# Designing a minibinder against an Asp23/Gls24 family envelope stress response protein

Target: MAELKRIAGALGEIFISEKAIAQICAKVISEQEGLRTPKQAREGTGLWSTLAKAVKGNGVEVTKEDAKLIIKLSLFAKYGVQINEAAQKAIKEIKARVKELAALEIDEVLVEITGIVK

Starting binder: NNYTIRMPIGPPAAQKPGRRQEEVVRIPTPPELRHDPEYRRLARKLNRALVRYVVENQRLPADSPEQRRLGDRVEDAADELEDFLNQ

This is the structural model for those sequences.
Amino acid sequence: MAELKRIAGALGEIFISEKAIAQICAKVISEQEGLRTPKQAREGTGLWSTLAKAVKGNGVEVTKEDAKLIIKLSLFAKYGVQINEAAQKAIKEIKARVKELAALEIDEVLVEITGIVK
Amino acid sequence: NNYTIRMPIGPPAAQKPGRRQEEVVRIPTPPELRHDPEYRRLARKLNRALVRYVVENQRLPADSPEQRRLGDRVEDAADELEDFLNQ
């Protein structure tokens, strides 16, 4: 797993990995009422459950390009949810929690809607 | 702190309106069906419905009759593809 940040402190160095950031993002998404991670979508039925099994990394891809931290989310939306509003709320929470837990600023978040679930 | 909502299939249309779609289907495709004409037709139909749903969702009230009809079209296309895959 690629290293995103090295933190030096009284106890030594701590490495923040892409996997750790992806886990934070997925947790935030799982807590949103209008959005589903691929892992959550797999618990449903039908085509979307099947397609969700093929999504890698529980729908979160973390990359660092030219010192910018970029997050790509591949999510499912619940039928009837206002997707822009749900995504904006999730992004705001992701940025806050990643800053709180890892002291990292996210430069860009890309959201892809993979399917619509009930 | 900007974000972009992308469609699951095809390039981001909002950024490059003149760019043609380079990939018709991004739904995970079993290798044996990659060139199957019926699979490709059904997957494109589902993709168009989903794109339309997501694009209109950005401007329509979530519980509007139009948004509901678009959601029904996504479900119908998804059911059709699922039926094909279960044969």
């Amino acid at each position: 797993m690629a290293e995103l940040k090295r933190i030096a402190g009284a106890l030594g160095e701590i490495f923040i990995s892409e996997k750790a950031i992806a886990q934070i993002c997925a947790k935030v998404i799982s807590e949103q009422e209008g959005l589903r991670t691929p892992k959550q979508a797999r618990e449903g039925t039908g085509l979307w459950s099947t397609l969700a099994k093929a999504v890698k990394g529980n729908g979160v891809e973390v990359t660092k390009e030219d010192a910018k931290l970029i997050i790509k989310l591949s999510l499912f939306a619940k039928y009837g949810v206002q997707i822009n509003e749900a995504a904006q709320k999730a992004i705001k929470e992701i940025k806050a929690r990643v800053k709180e837990l890892a002291a990292l600023e996210i430069d860009e978040v890309l959201v892809e809607i993979t399917g619509i679930v009930k | 702190n900007n974000y972009t909502i992308r469609m699951p299939i095809g390039p981001p249309a909002a950024q490059k309106p003149g760019r043609r779609q380079e990939e018709v289907v991004r739904i995970p495709t079993p290798p044996e069906l990659r060139h199957d004409p019926e699979y490709r037709r059904l997957a494109r139909k589902l993709n168009r419905a989903l794109v339309r749903y997501v694009v209109e969702n950005q401007r329509l009230p979530a519980d509007s009759p139009e948004q509901r009809r678009l959601g029904d079209r996504v479900e119908d296309a998804a059911d059709e593809l699922e039926d094909f895959l279960n044969q």

All structures and binding effects here are computed, not measured.

## Design 1: P61F and L81V

Problem: What follows from replacing the binder's loop residue P61 with phenylalanine and its helical L81 with valine?

Solution: Predicted affinity is essentially unchanged, so the starting binder remains the baseline. F61 only grazes target Q82, as proline does, and V81 preserves the hydrophobic contact with target L47.

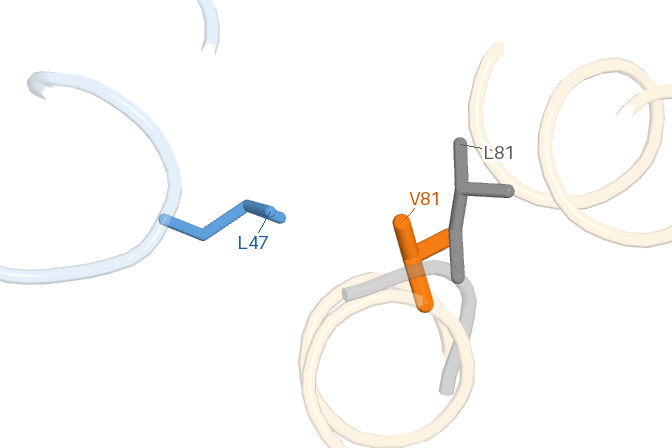
L81V beside target L47, with the old side chain gray, the new one orange and target residues blue. These views use one predicted model apiece and draw its polar contacts as dashes; a bond that most other predictions lack is treated as absent in the text.

## Design 2: Y53R and E75Q

Problem: How do Y53R in the binder's first helix and E75Q in its second affect binding?

Solution: The modelled interface deteriorates sharply, and no reliable pose emerges. Y53 normally rests against target Y79 and I116 and hydrogen-bonds to the G80 backbone. Charged, flexible arginine may substitute poorly for that ring, although E75Q could contribute.

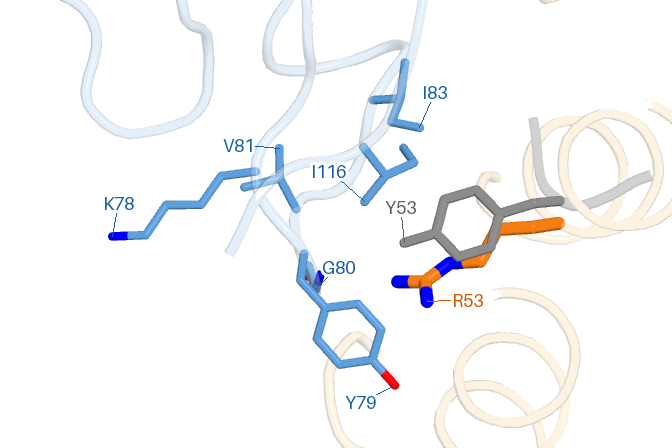
Y53R with target Y79, G80 and I116.

## Design 3: L50A and L81F

Problem: What if one helical leucine shrinks and another becomes aromatic?

Solution: Predicted affinity holds about level. A50 gives up leucine's packing on target G115 and I116, while F81 still meets target L47. The pose shifts, and new backbone hydrogen bonds to target G80 and Q82 may compensate.

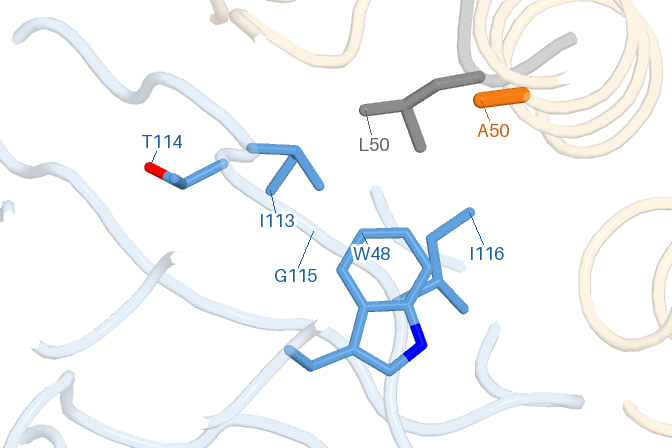
L50A with target G115 and I116.

## Design 4: N57H

Problem: Can histidine stand in for asparagine in the first helix?

Solution: This design is expected to be a weaker binder. N57 hydrogen-bonds to the backbone of target V81 and I83, whereas histidine keeps only the V81 bond. Its ring probably cannot reproduce the small amide's geometry.

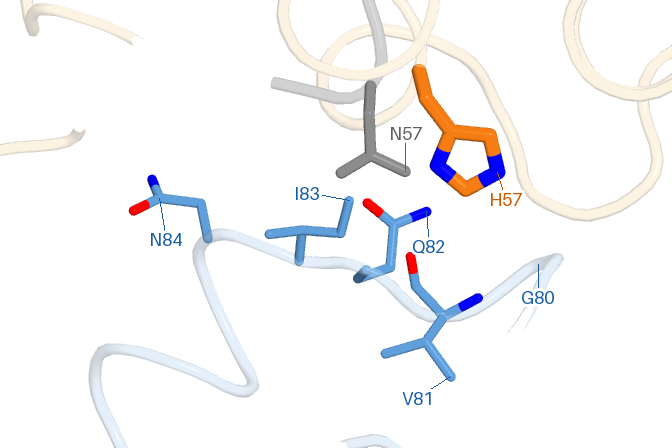
N57H with target G80, V81 and I83.

## Design 5: L50I and A78F

Problem: What do L50I in the first helix and A78F in the second do together?

Solution: Predicted affinity decreases greatly, and the binder finds no dependable placement. A78 lies at the edge of target L47 and W48, where phenylalanine may not fit. Isoleucine's branching could also disturb packing on target I116.

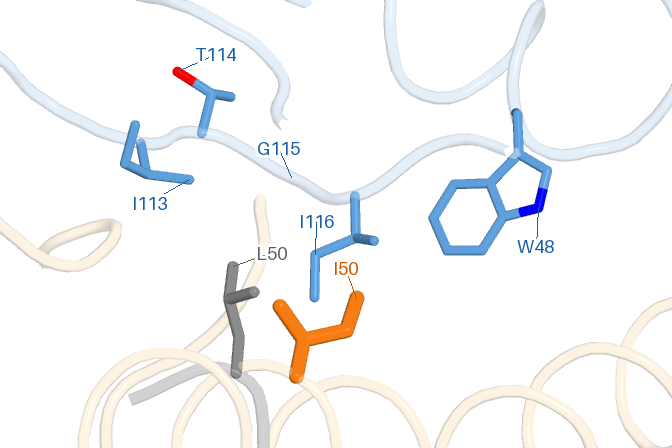
L50I with target W48, G115 and I116.

## Design 6: A62E and E75L

Problem: How does the binder fare with a charge added in a loop and one removed from the second helix?

Solution: The modelled interface deteriorates. L75 gains packing on target Y79 and K118, but E62 loses alanine's contact with target G80. Farther away, binder Y3 leaves target Q88 and I91. Either replacement could be responsible.

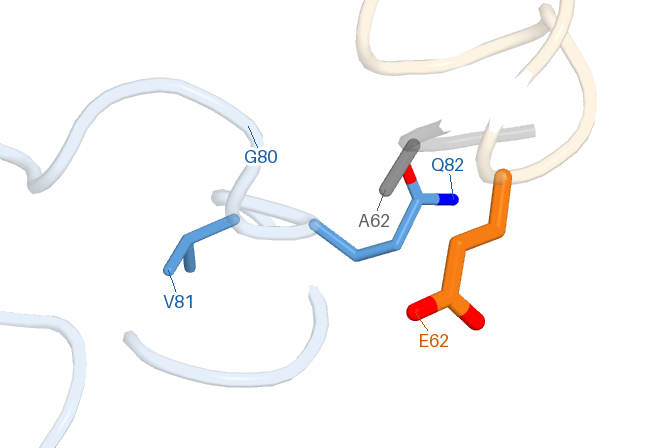
A62E with target G80, V81 and Q82.

## Design 7: R26K and E82D

Problem: What happens when loop residue 26 and helical residue 82 shorten but keep their charges?

Solution: Predicted affinity increases, and this becomes the baseline. D82 retains packing on target G46 and L47 and adds a hydrogen bond to the L47 backbone, which the shorter side chain may suit. K26 merely brushes target T114, while binder A62 gains a backbone bond to target Q82. Neither replacement is tested alone.

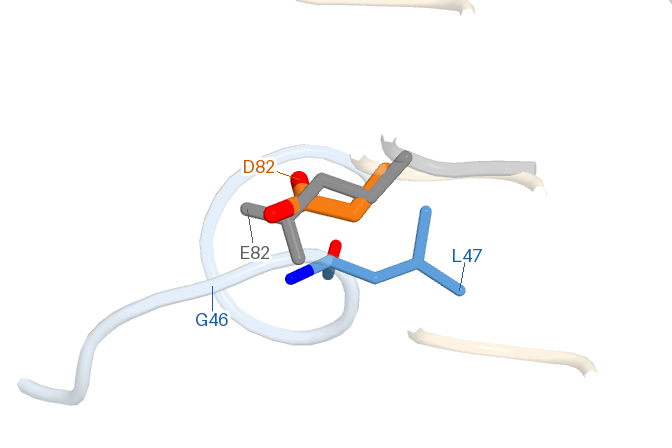
E82D with target G46 and L47.

## Design 8: E75D

Problem: What does the same shortening do at helical position 75?

Solution: Little changes in predicted affinity, and the baseline stays. Both acids form a salt bridge with target K118 and a backbone hydrogen bond to target Y79, so either length appears adequate.

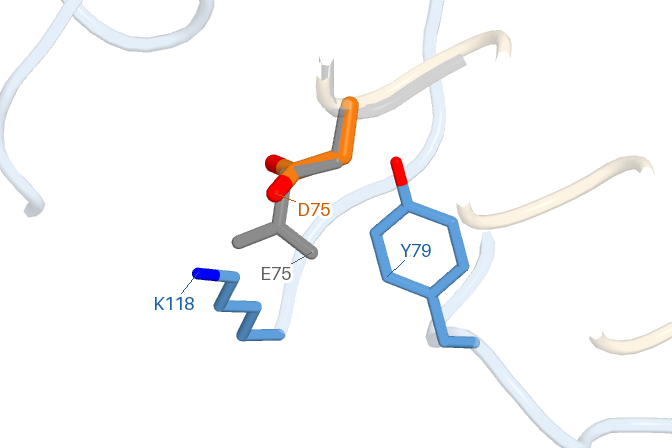
E75D with target Y79 and K118.

## Design 9: L81Q

Problem: How does polar glutamine perform at helical position 81?

Solution: A weaker binder is expected. Q81 still touches target L47, but binder L50 loses target W48. Since designs with valine or phenylalanine here hold level, L47 seems to prefer a nonpolar partner.

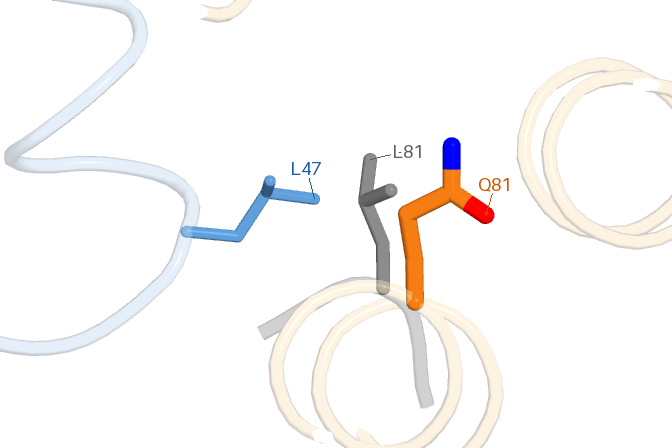
L81Q beside target L47.

## Design 10: P28N and V54I

Problem: What results from exchanging a loop proline for asparagine and enlarging a helical valine?

Solution: The modelled interface deteriorates. I54 packs against target I113, but N28 gives up proline's contacts with target L51, V55 and T114 and scarcely reaches A54. Losing a rigid, nonpolar ring there plausibly outweighs the gain.

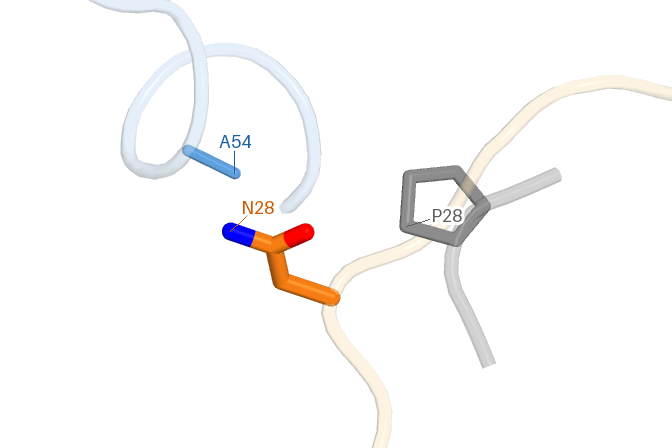
P28N near target A54, with the old binder overlaid on the new pose.

## Design 11: Q21F and K26L

Problem: What is the effect of hydrophobic residues at strand position 21 and loop position 26?

Solution: Predicted affinity decreases. F21 finds no lasting partner and L26 only skims target L51, so the added hydrophobic surface buys little. Binder A62 also loses its contacts with target G80, V81 and Q82, for no evident reason.

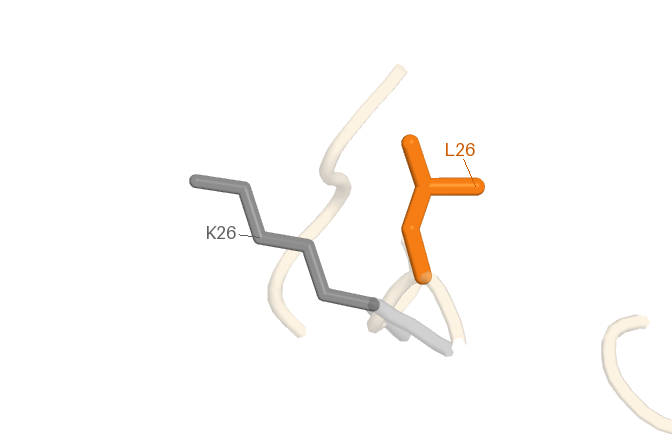
K26L, with the old binder overlaid on the new pose and no target residue close enough to draw.

## Design 12: N57L and A78M

Problem: How do leucine in the first helix and methionine in the second fare?

Solution: This is expected to be a far weaker binder, without a credible pose. Leucine cannot make N57's side-chain hydrogen bonds to target V81 and I83, and methionine may crowd target L47 and W48. Their separate effects are unresolved.

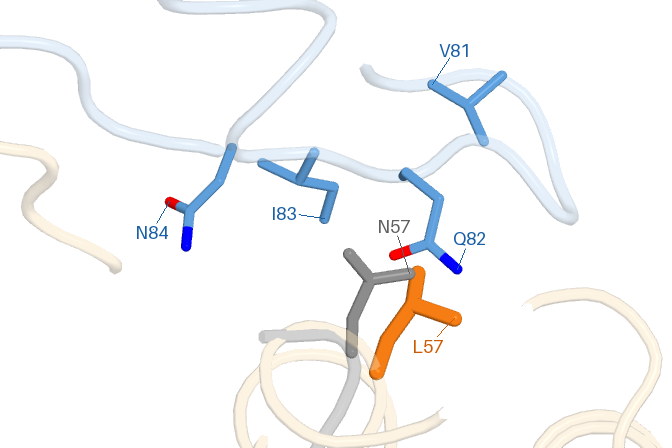
N57L with target V81, Q82 and I83.

## Design 13: Q21M

Problem: What does methionine alone do at strand position 21?

Solution: The modelled interface is about as good as before, and the baseline stands. Neither side chain consistently reaches the target in this pose.

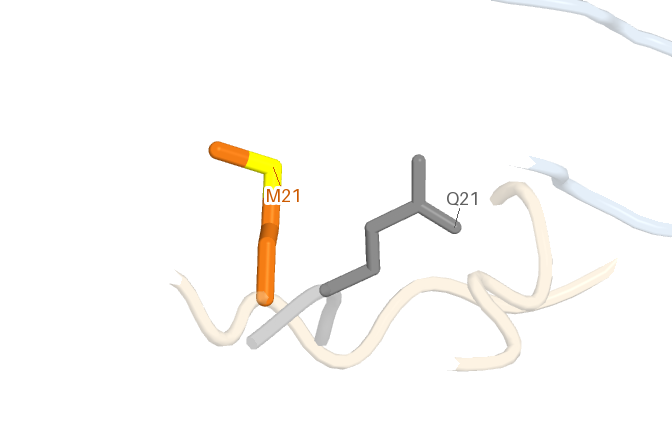
Q21M, with the old binder overlaid on the new pose and no target residue within drawing range.

## Design 14: I27R

Problem: What if this loop isoleucine becomes arginine?

Solution: Predicted affinity decreases. I27 packs against target L51, whereas R27 only grazes L51 and A54. This nonpolar patch probably offers a charged group little.

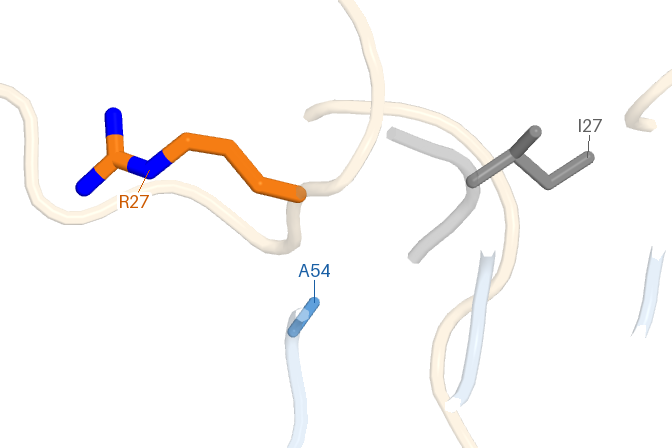
I27R near target A54, with the old binder overlaid on the new pose.

## Design 15: Y39W and L85Q

Problem: What follows from a larger ring in the first helix and an amide in the second?

Solution: The modelled interface deteriorates. W39 loses tyrosine's faint contact with target L51, and Q85 remains marginal to target L47. The pose shifts and binder L50 leaves target I116, suggesting an indirect effect.

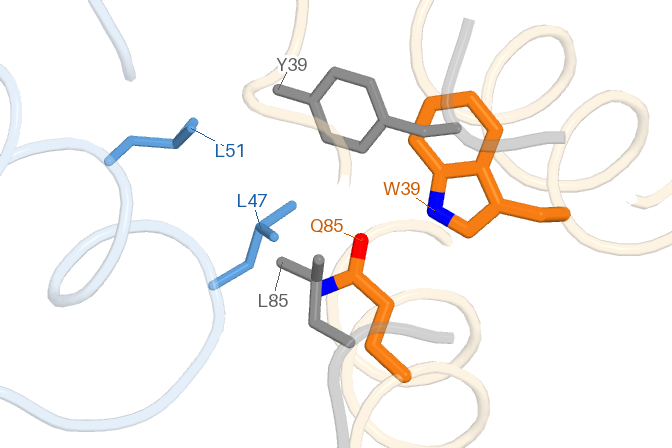
L85Q and Y39W with target L47 and L51.

## Design 16: Q21N and Q58R

Problem: How does the binder respond when a strand glutamine shortens and a helical one gains a charge?

Solution: It is expected to bind more weakly. N21 stays clear of the target, and R58, like glutamine, hardly reaches target N84. Binder A62 loses its hold on target G80, V81 and Q82, which these local contacts do not explain.

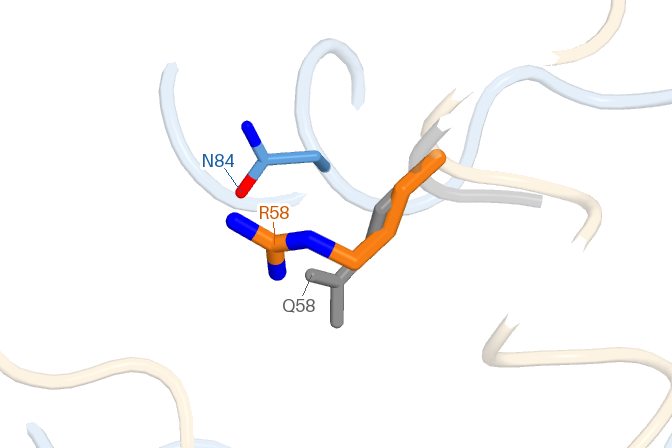
Q58R beside target N84.

## Design 17: A62M

Problem: What does a longer nonpolar side chain do at loop position 62?

Solution: Predicted affinity decreases. Alanine nestles against target G80, V81 and Q82, with a backbone hydrogen bond to Q82. Methionine keeps only the Q82 packing, as glutamate does in design 6, suggesting that a small residue fits best.

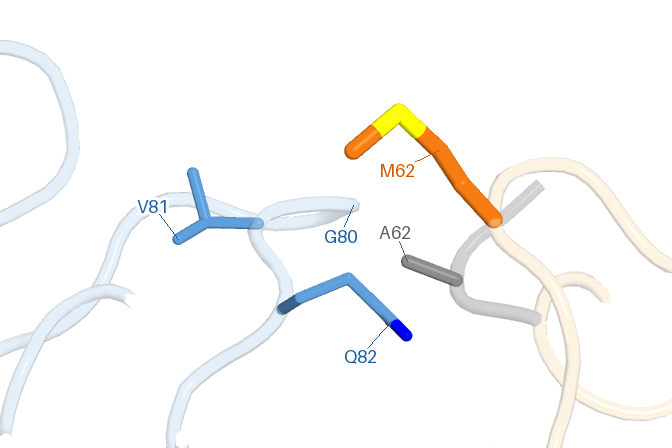
A62M with target G80, V81 and Q82.

## Design 18: E23F

Problem: What happens when a strand glutamate becomes phenylalanine?

Solution: The modelled interface improves greatly, giving a new baseline. E23 has no steady partner, but F23 packs against target N84 and V111. The pose shifts, bringing binder I9 onto target A87 and Q88 and letting P8's backbone hydrogen-bond to N84. Covering this partly nonpolar surface apparently outweighs losses such as binder L50's contact with target W48.

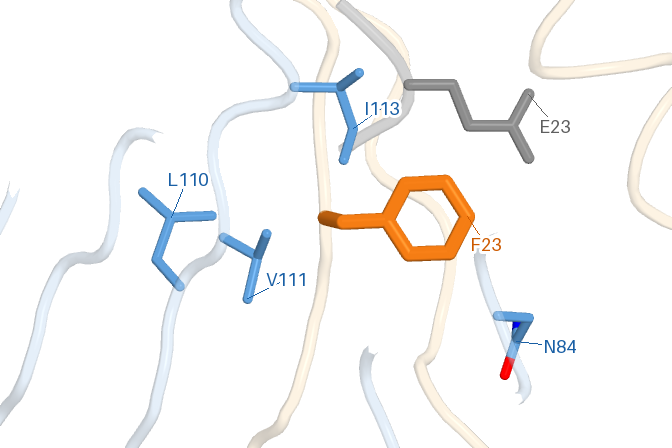
E23F with target N84 and V111, with the old binder overlaid on the new pose.

## Design 19: R19K and F23I

Problem: What do lysine at loop position 19 and isoleucine at strand position 23 do together?

Solution: Predicted affinity increases, and both replacements are kept. K19 preserves the salt bridge with target D107 and adds packing there. I23, whose branched shape suits strands, retains target N84 but loses V111. Binder Y3 gains contacts with target L110 and E112, while K26 loses its salt bridge to E112. The credit cannot be divided between the replacements.

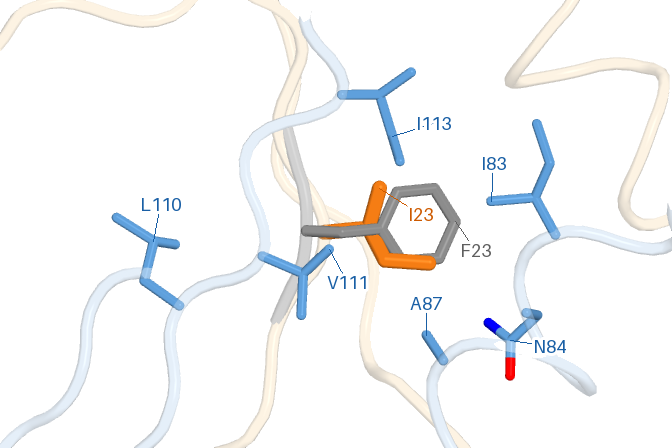
F23I with target N84 and V111.

## What the predictions favor

Design 19 is the best overall. It carries R19K, E23I, R26K and E82D and is expected to be a much stronger binder than the start.

Final binder: NNYTIRMPIGPPAAQKPGKRQEIVVKIPTPPELRHDPEYRRLARKLNRALVRYVVENQRLPADSPEQRRLGDRVEDAADELDDFLNQ

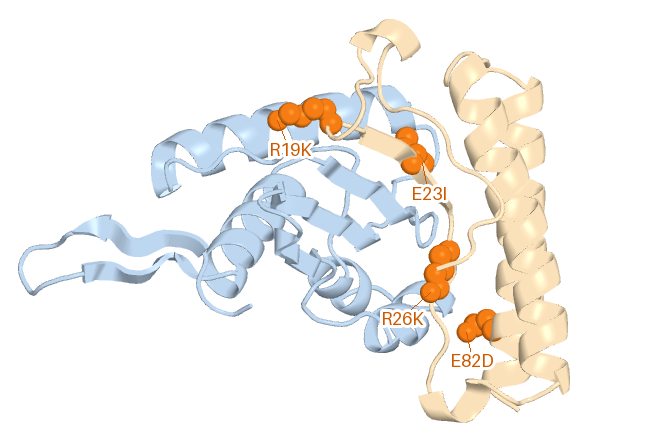
The final complex, with the target pale blue, the binder pale orange and changed side chains as orange spheres.

The predictions favor a binder whose backbone, at residues 20 to 26, pairs with the target strand at V109, V111 and I113. Alongside it, position 23 does best with a hydrophobic side chain against target N84, and position 19 supplies a positive charge for target D107. Binder Q21, initially idle, now reaches target I91 and K95.

The target's nonpolar patch around L47, W48 and L51 appears to want nonpolar partners at binder positions 27, 28 and 81, with a short acid at 82 for the L47 backbone. The target stretch from Y79 to I83 favors the binder's aromatic Y53, hydrogen-bonding N57 and small A62.

The models argue against polar replacements on the nonpolar patch, replacing N57 and enlarging A62. Bulk at position 78 also looks risky, although it appears only alongside other replacements.